Target, an Xcc1710-like domain-containing protein from Gammaproteobacteria: MKFSADLIDSPYLITAYEAGRIRLGEETLEHNLLLMPERLREPWPVQAIGELTPEMLEQFIAHRPDVVLFGTGAQQQFPPPALFAPLMKAGIGHEVMSTAAACRTYNILMGEGRPVLAALIL

Starting antibody Fv, numbered sequentially along each chain: VH: EVQLVESGGGVVQPGRSLRLSCAASGFTGSYSENHWVRQAPGKGPEWVAVIIYSIGLIHSADSVKGRFTISRDNSFNTLYLQMNSLGPEDTAVYYCARYDYVSDGDRYELDEMFWGQGTLVTVSS VL: QSVLTQPPSVSGAPGQRVTISCTGSSSNIGDGDEVHWYQQLPGRAPKLLIFDNNKRPSGVPDRFSGSKSGTSASLAITGLQTEDEAYYYCQSYPLDLDGEVFGGGTKVTVL

Here is the predicted structure of the unmutated complex.
């Protein structure tokens, strides 16, 4: 999929990624990130995927995504499957993947106009 | 021991259809990003399609869009490629590929891609 | 949209070092896309040789190494052996997703 000119200018489009660094539009960030097209772009004060809590997932659900992506960064640990029960009950798809894969997947879903929430550890 | 085994290739006439299968075994990870990649004789590989079943993502190359459909069995062990309206340009070895889950103690690598042995599709009159 | 460019062939004597370039653009390798390398022996499927620019899967000898700089990547083979005669492909997976992008391949000939 190729991005339209309007999408290319978005400050919500991931234009580069490497360990510890992400570029959104023309801005480079070095902190962990919650990202949702046109709706959410803020620091995520989580250092590892194992720090996820049910309260965090309820806050994600409140943003009304149809998909949540968890980018695990360089240290890849999987939370207990039971943690994701709130997402499953809400009918929200989710996947735990490397942050590089999450960036690619986010851009595809953004390009399709889907309300994706990416929770990224850089 | 991880394995990906493609099947369903063969010789078909232009305009016909084929369905390829890919059986996966030995994978222990939760990753579900699956691909088809093809390689025409004497050429480099060409990506065909991807499915990430858990998030309902299906995406395919412009060259096959509308003709090829990637899908996955509910058991999560079998990947398919339905190929319609085949032409001579679709002649290739078709590989399934999957990101490998590799564990080493309390660390693992998620971005390795594992390939099957391929199945040959020949479109000829 | 970018094509990854590789030399069509390189050659070396047994024991020598050869390098294979993979040249992309600012829209693929240059925007941080990871580069992977595959070895394809005659009549065989491609086999992953290097992933994430410079990491080796289990079982790949340390005489194979990869690097990335700017808009280009490089595969080096040291201590060249006759069984290294094969085709080598670079691959990236761009953020603006037209799917995985492969180079055209480099034939390594062992003299």
């Amino acid at each position: 999929m190729k991005f339209s000119a309007d999408l290319i200018d978005s400050p919500y489009l991931i234009t580069a990624y490497e360990a510890g660094r992400i570029r959104l539009g023309e801005e480079t960030l070095e902190h962990n990130l919650l990202l949702m097209p046109e709706r959410l772009r803020e620091p995520w004060p989580v250092q590892a995927i194992g720090e996820l809590t049910p309260e965090m997932l309820e806050q994600f659900i409140a943003h009304r995504p149809d998909v949540v992506l968890f980018g695990t960064g360089a240290q890849q640990q999987f939370p207990p499957p039971a943690l994701f029960a709130p997402l499953m009950k809400a009918g929200i798809g989710h996947e735990v993947m490397s942050t590089a894969a999450a960036c690619r997947t986010y851009n595809i879903l953004m390009g399709e106009g889907r309300p994706v929430l990416a929770a990224l550890i850089l | 021991e991880v394995q990906l085994v493609e099947s369903g290739g063969g010789v078909v006439q232009p305009g016909r259809s084929l369905r390829l299968s890919c059986a996966a075994s030995g994978f222990t990870g939760s990753y579900s990003e699956n691909h088809w990649v093809r390689q025409a004789p004497g050429k480099g590989p060409e990506w065909v399609a991807v499915i990430i079943y858990s998030i309902g993502l299906i995406h395919s190359a412009d060259s096959v869009k509308g003709r090829f459909t990637i899908s996955r069995d509910n058991s999560f062990n079998t990947l398919y490629l339905q190929m319609n309206s085949l032409g001579p340009e679709d002649t290739a070895v078709y590989y399934c590929a999957r990101y490998d889950y590799v564990s080493d103690g309390d660390r693992y690598e998620l971005d390795e891609m594992f390939w099957g042995q391929g199945t040959l599709v020949t479109v000829s009159s | 949209q970018s094509v990854l460019t590789q030399p069509p062939s390189v050659s070396g004597a047994p024991g020598q070092r050869v390098t294979i370039s993979c040249t992309g653009s600012s829209s693929n390798i240059g925007d941080g896309d990871e580069v992977h390398w595959y070895q394809q022996l005659p009549g065989r499927a491609p086999k992953l040789l290097i992933f994430d620019n410079n990491k080796r899967p289990s079982g790949v000898p340390d005489r194979f190494s990869g690097s990335k700089s700017g808009t280009s990547a490089s595969l080096a083979i040291t201590g060249l052996q006759t069984e290294d005669e094969a085709y080598y492909y670079c691959q990236s997976y761009p953020l603006d997703l037209d799917g995985e992008v492969f180079g055209g391949g480099t034939k390594v000939t062992v003299l």

All structures here are modeled, and every effect on binding is a prediction rather than a measurement.

## Round 1

What happens when the starting design takes VH E109T and L110T, both in CDR-H3?

Result: The pair is predicted to be neutral, so the starting design remains the running best. Both original residues only graze target Q76, and neither threonine holds a contact, so little seems to be at stake. Elsewhere, VL D31 gains a salt bridge to target R23 while VH E33 loses one to target R104.

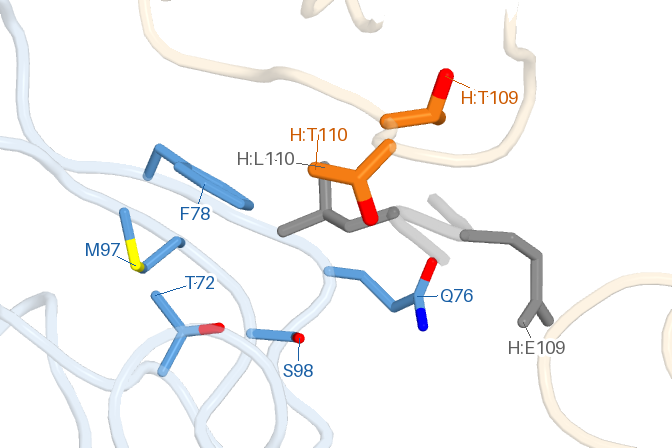
VH E109T and L110T near target Q76, F78 and M97, with old side chains gray, new ones orange and target residues blue. Each close-up shows one of several predicted models, with close polar atoms joined by dashes; some don't hold up in repeat predictions, and the text doesn't count them.

## Round 2

How do VH Y31F in CDR-H1 and VL D31A in CDR-L1 affect binding?

Result: Computed binding goes up, making this the running best. Without its hydroxyl, the VH ring packs against target E95 instead of M97. VL A31 keeps the backbone hydrogen bond to target Y17 and adds packing on A16. A small, uncharged side chain may suit this strand, though either swap could supply the gain.

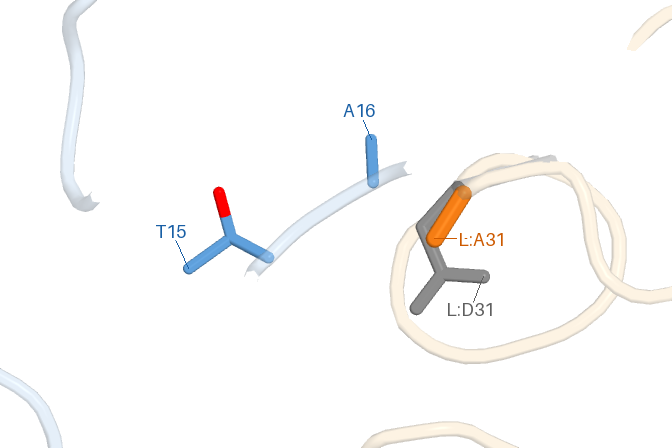
VL D31A beside target T15 and A16.

## Round 3

What follows from pairing VH Y101A in CDR-H3 with VL L95F in CDR-L3?

Result: The swaps are expected to reduce affinity and are dropped. VH Y101 rests on target M97, whereas alanine only brushes F78. VL F95 keeps leucine's contacts with target A16, C103, R104 and N107 and adds Y17. Losing the VH ring is a plausible cost, and the salt bridge from VH E33 to target R104 also disappears.

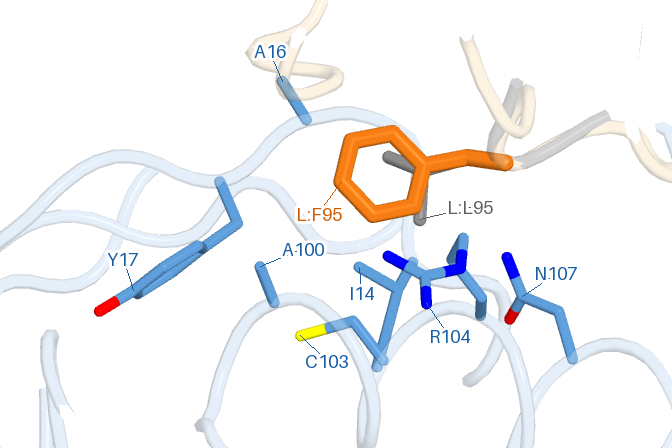
VL L95F among target A16, Y17, C103, R104 and N107.

## Round 4

How does the running best respond to VH F31N and, in CDR-H2, VH I52Y?

Result: A large loss is predicted, and neither swap stays. The small, polar asparagine gives up most of phenylalanine's packing on target E95. Tyrosine, like isoleucine, hardly reaches target T105, so its bulk adds no contact. The VH E33 salt bridge breaks again, but since that also happens in neutral round 1, it is unlikely to be the whole explanation.

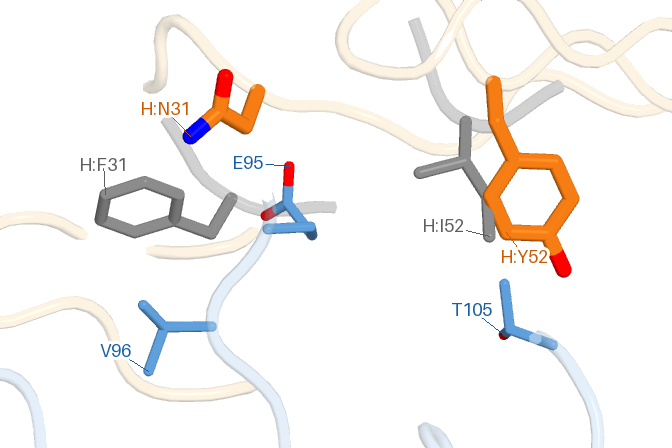
VH F31N and I52Y with target E95, V96 and T105.

## Round 5

What is the effect of VH S32A, I55F and L110N, one in each VH CDR?

Result: Computed binding goes down sharply, so all three are discarded. VH I55 sits against target V67, L69 and H94. Phenylalanine leaves H94 and spreads onto target E95, M97, T105 and L109, while neighboring VH G56 loses its backbone hydrogen bond to target R114. The larger ring may displace the loop despite touching more residues. Meanwhile, VH A32 loses serine's faint contact with target E95, and VH N110 packs on target S98.

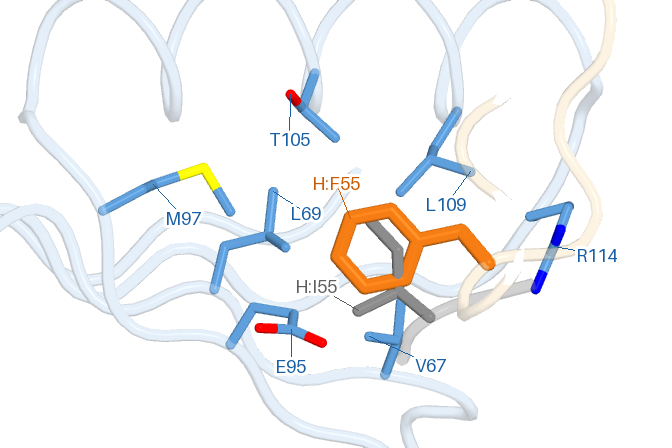
VH I55F among target V67, L69, M97, L109 and R114.

## Round 6

How do VH Y101S and, in CDR-L3, VL Y93G fare together?

Result: They are predicted to diminish binding, and the running best stands. The VH tyrosine lies on target M97 and the VL tyrosine on target R104, and neither small replacement keeps a steady contact. VL D96 also leaves target F3. A new hydrogen bond from VH R107 to target Q75 apparently cannot offset the lost packing.

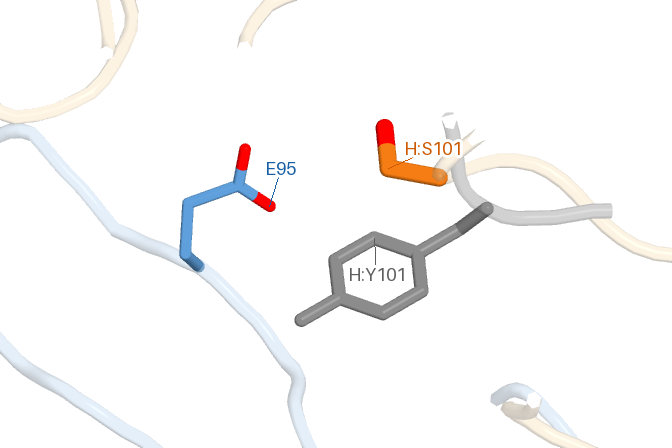
VH Y101S near target E95, with the old binder laid onto the new pose.

## Round 7

What if VH F31Y, which restores the starting residue, accompanies VL L95F?

Result: This combination is predicted to be deleterious and is set aside. VH Y31 packs on both target E95 and M97, and VL F95 again adds target Y17 to leucine's contacts. These additions do not explain the loss. Together with round 2, the outcome hints that phenylalanine suits VH position 31 better, but neither round tests it alone.

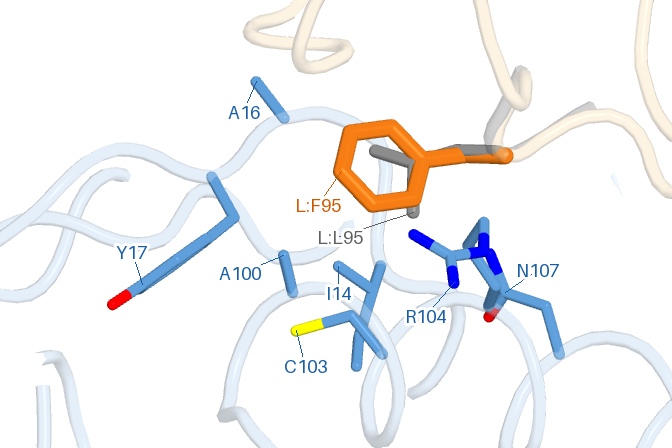
VL L95F with target I14, A16, Y17, C103 and R104.

## Round 8

What do VH G56V in CDR-H2 and VH Y99D in CDR-H3 do?

Result: They are expected to reduce affinity greatly and are not kept. Valine retains the backbone hydrogen bond to target R114, while aspartate loses tyrosine's light touch on target R104. The binder shifts, taking VH L57 off target I108 and L109 and VL A31 off target A16. Glycine may allow a loop shape that branched valine resists, although the aspartate could also contribute.

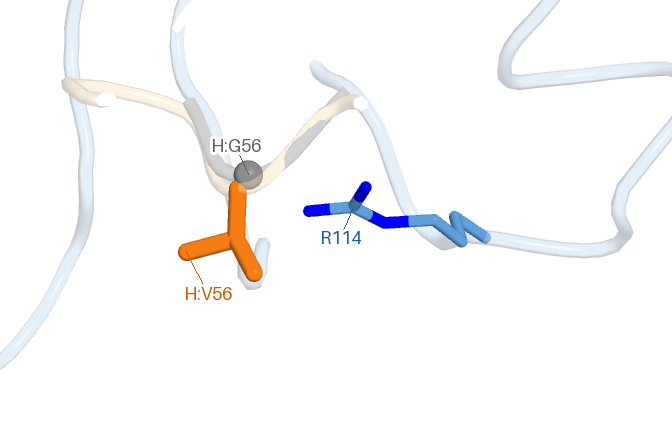
VH G56V beside target R114.

## Round 9

What comes of VH S103F in CDR-H3 together with VL L95Q?

Result: The prediction is a severe loss, leaving the running best unchanged. The complex cannot be modeled with confidence, so the new contacts are unknown. VH S103 has no steady contact to lose, whereas VL L95 packs on target A16, C103 and R104. Polar glutamine may fit poorly there, or the new VH ring may disturb its loop.

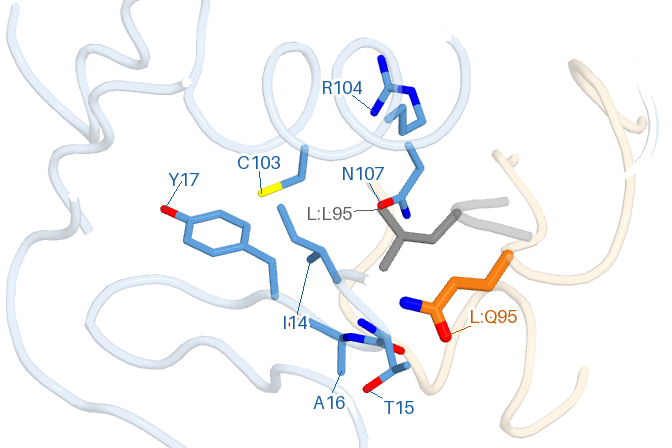
VL L95Q with target A16, C103, R104 and N107.

## Round 10

How does binding respond to VH Y108K in CDR-H3 and VL G32T in CDR-L1?

Result: The swaps are predicted to boost binding, and both enter the running best. Their own contacts do not explain why: VH position 108 has no steady partner before or after, and VL position 32 only skims target Y17 in both forms.

The effect may be indirect. VH D62 now packs on target M1 and VL E34 on target A100, although VL D33 approaches the like-charged target E18. Packing is lost between VL A31, L95 and D96 and target A16, C103 and F3, respectively.

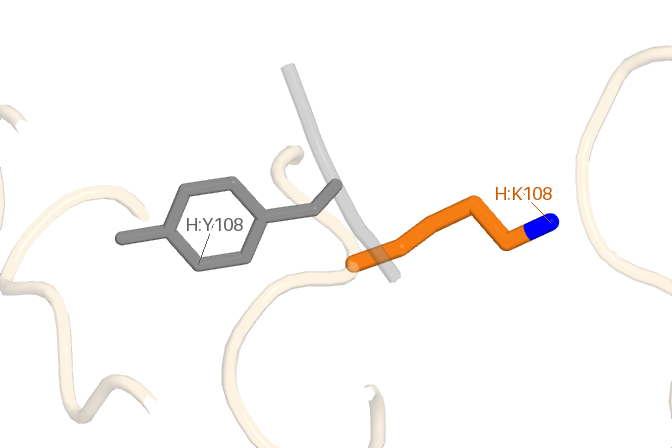
VH Y108K, with no target residue close enough to be drawn.

## Round 11

What happens with VH Y101F, G105A and L110I, all in CDR-H3?

Result: Computed binding is essentially unchanged, and the swaps are not adopted. VH F101 keeps target M97 and adds Q76 and S98, suggesting that the tyrosine hydroxyl is dispensable. VH I110 packs more closely on target Q76, which VH A105 no longer touches. Other contacts come and go, including the loss of VH D62 packing on target M1.

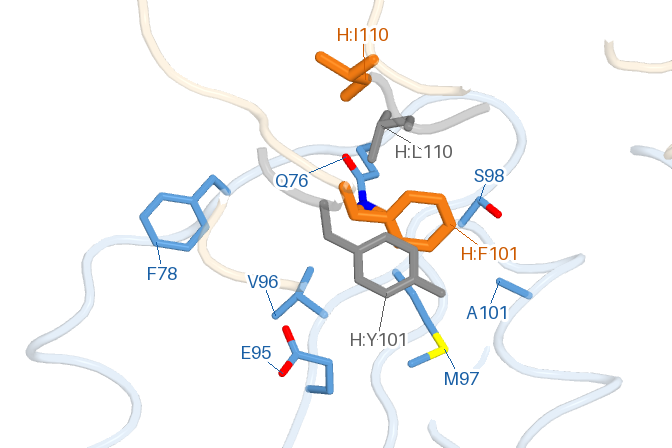
VH Y101F and L110I near target Q76, M97 and S98.

## Round 12

What is the outcome of combining VH G105R with VL L95G?

Result: A predicted loss keeps both out of the running best. Arginine gives up only a marginal contact with target Q76. Glycine, however, loses all of leucine's packing on target I14, T15, A16 and R104, along with the backbone hydrogen bond to N107. VL D96 and D98 also lose backbone bonds to target F3 and M1, so the side chain at VL position 95 probably helps anchor CDR-L3.

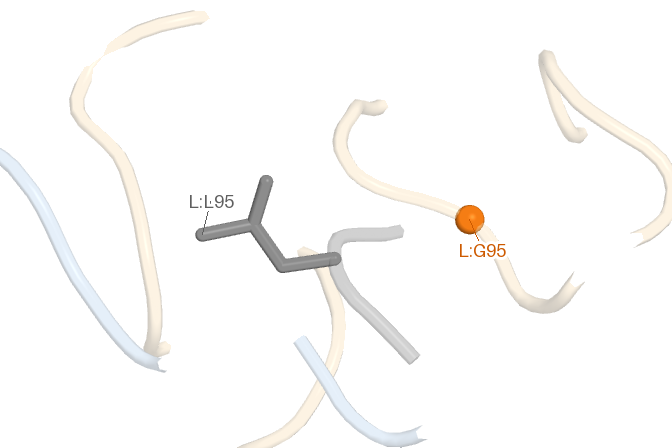
VL L95G, with the old binder laid onto the new pose and no target residue near enough to draw.

## Round 13

How does the design fare with VH S54I, G56V and G105I?

Result: The trio is predicted to be strongly deleterious and is discarded. Isoleucine cannot make the side-chain hydrogen bond from VH S54 to target E95. VH V56 still bonds to target R114, but VH I55 between them loses packing on target L69 and E95. VH I105 finds no steady partner. As in round 8, crowding in CDR-H2 is a plausible cause.

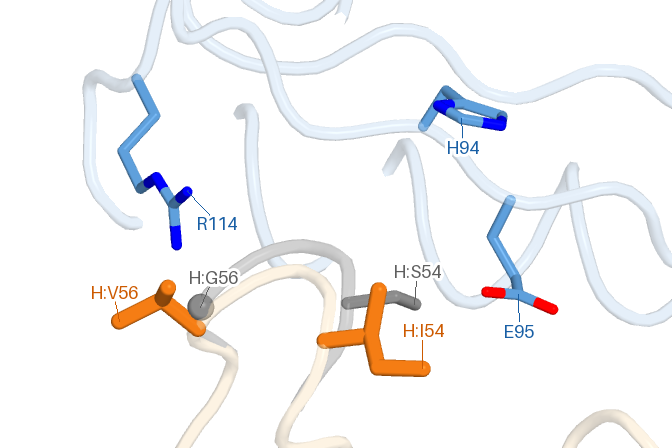
VH S54I and G56V with target H94, E95 and R114.

## Round 14

What do VL L95F, D98N and E100Q, all in CDR-L3, do together?

Result: They are expected to enhance affinity, and this becomes the running best. VL F95 keeps leucine's contacts and adds target Y17 and C103. VL N98 retains one hydrogen bond to the target M1 backbone but gives up aspartate's other contacts, and VL position 100 has no steady partner either way. VL L97 gains packing on target F3 as VL D96 loses its bond there.

Because L95F also appears in two predicted losses, it cannot take the credit alone. Its partners may matter, including the removal of two negative charges, as may the swaps inherited from round 10.

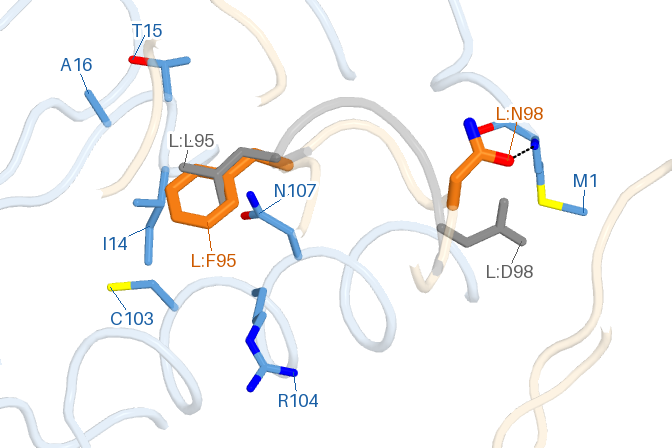
VL L95F and D98N with target M1, A16, C103, R104 and N107.

## What the target wants

The overall best carries VH Y31F and Y108K with VL D31A, G32T, L95F, D98N and E100Q. Its modeled interface is confident, and it is predicted to bind far better than the starting design.

Final sequence: VH: EVQLVESGGGVVQPGRSLRLSCAASGFTGSFSENHWVRQAPGKGPEWVAVIIYSIGLIHSADSVKGRFTISRDNSFNTLYLQMNSLGPEDTAVYYCARYDYVSDGDRKELDEMFWGQGTLVTVSS VL: QSVLTQPPSVSGAPGQRVTISCTGSSSNIGATDEVHWYQQLPGRAPKLLIFDNNKRPSGVPDRFSGSKSGTSASLAITGLQTEDEAYYYCQSYPFDLNGQVFGGGTKVTVL

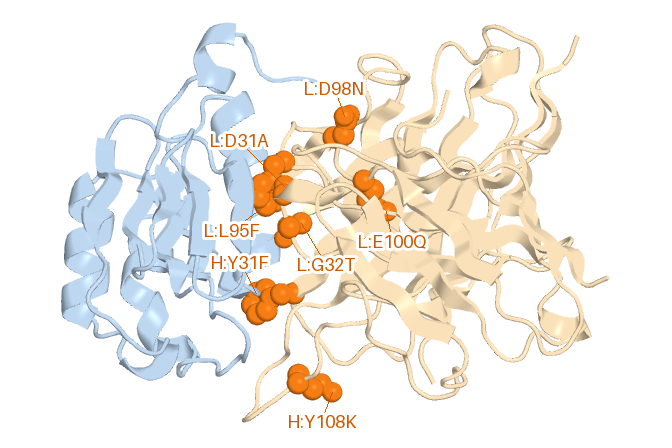
The final complex, with the target pale blue, the binder pale orange and side chains that differ from the start as orange spheres.

The predictions favor a large hydrophobic residue at VL position 95, spanning target I14 to Y17 and the helix bearing C103 and R104. Target R104 also meets the VL Y93 ring and forms salt bridges with acidic VH E33 and VL E34. Small VL A31 bonds to the backbone of target Y17, while VL L97 covers the target's N-terminus.

In VH, they favor aromatic rings at positions 31 and 101, against target E95 and M97. They also favor keeping CDR-H2 intact, with aliphatic VH I55 on target V67 and L69, VH L57 on target I108 and L109, and the VH I55 and G56 backbones bonded to target R114.

Predicted losses accompany extra bulk at VH positions 52 and 54 to 56, and small or polar replacements at VH 31, VH 101, VL 93 and VL 95, so these are the changes to avoid. Every round combines swaps, so each single-position preference remains an inference.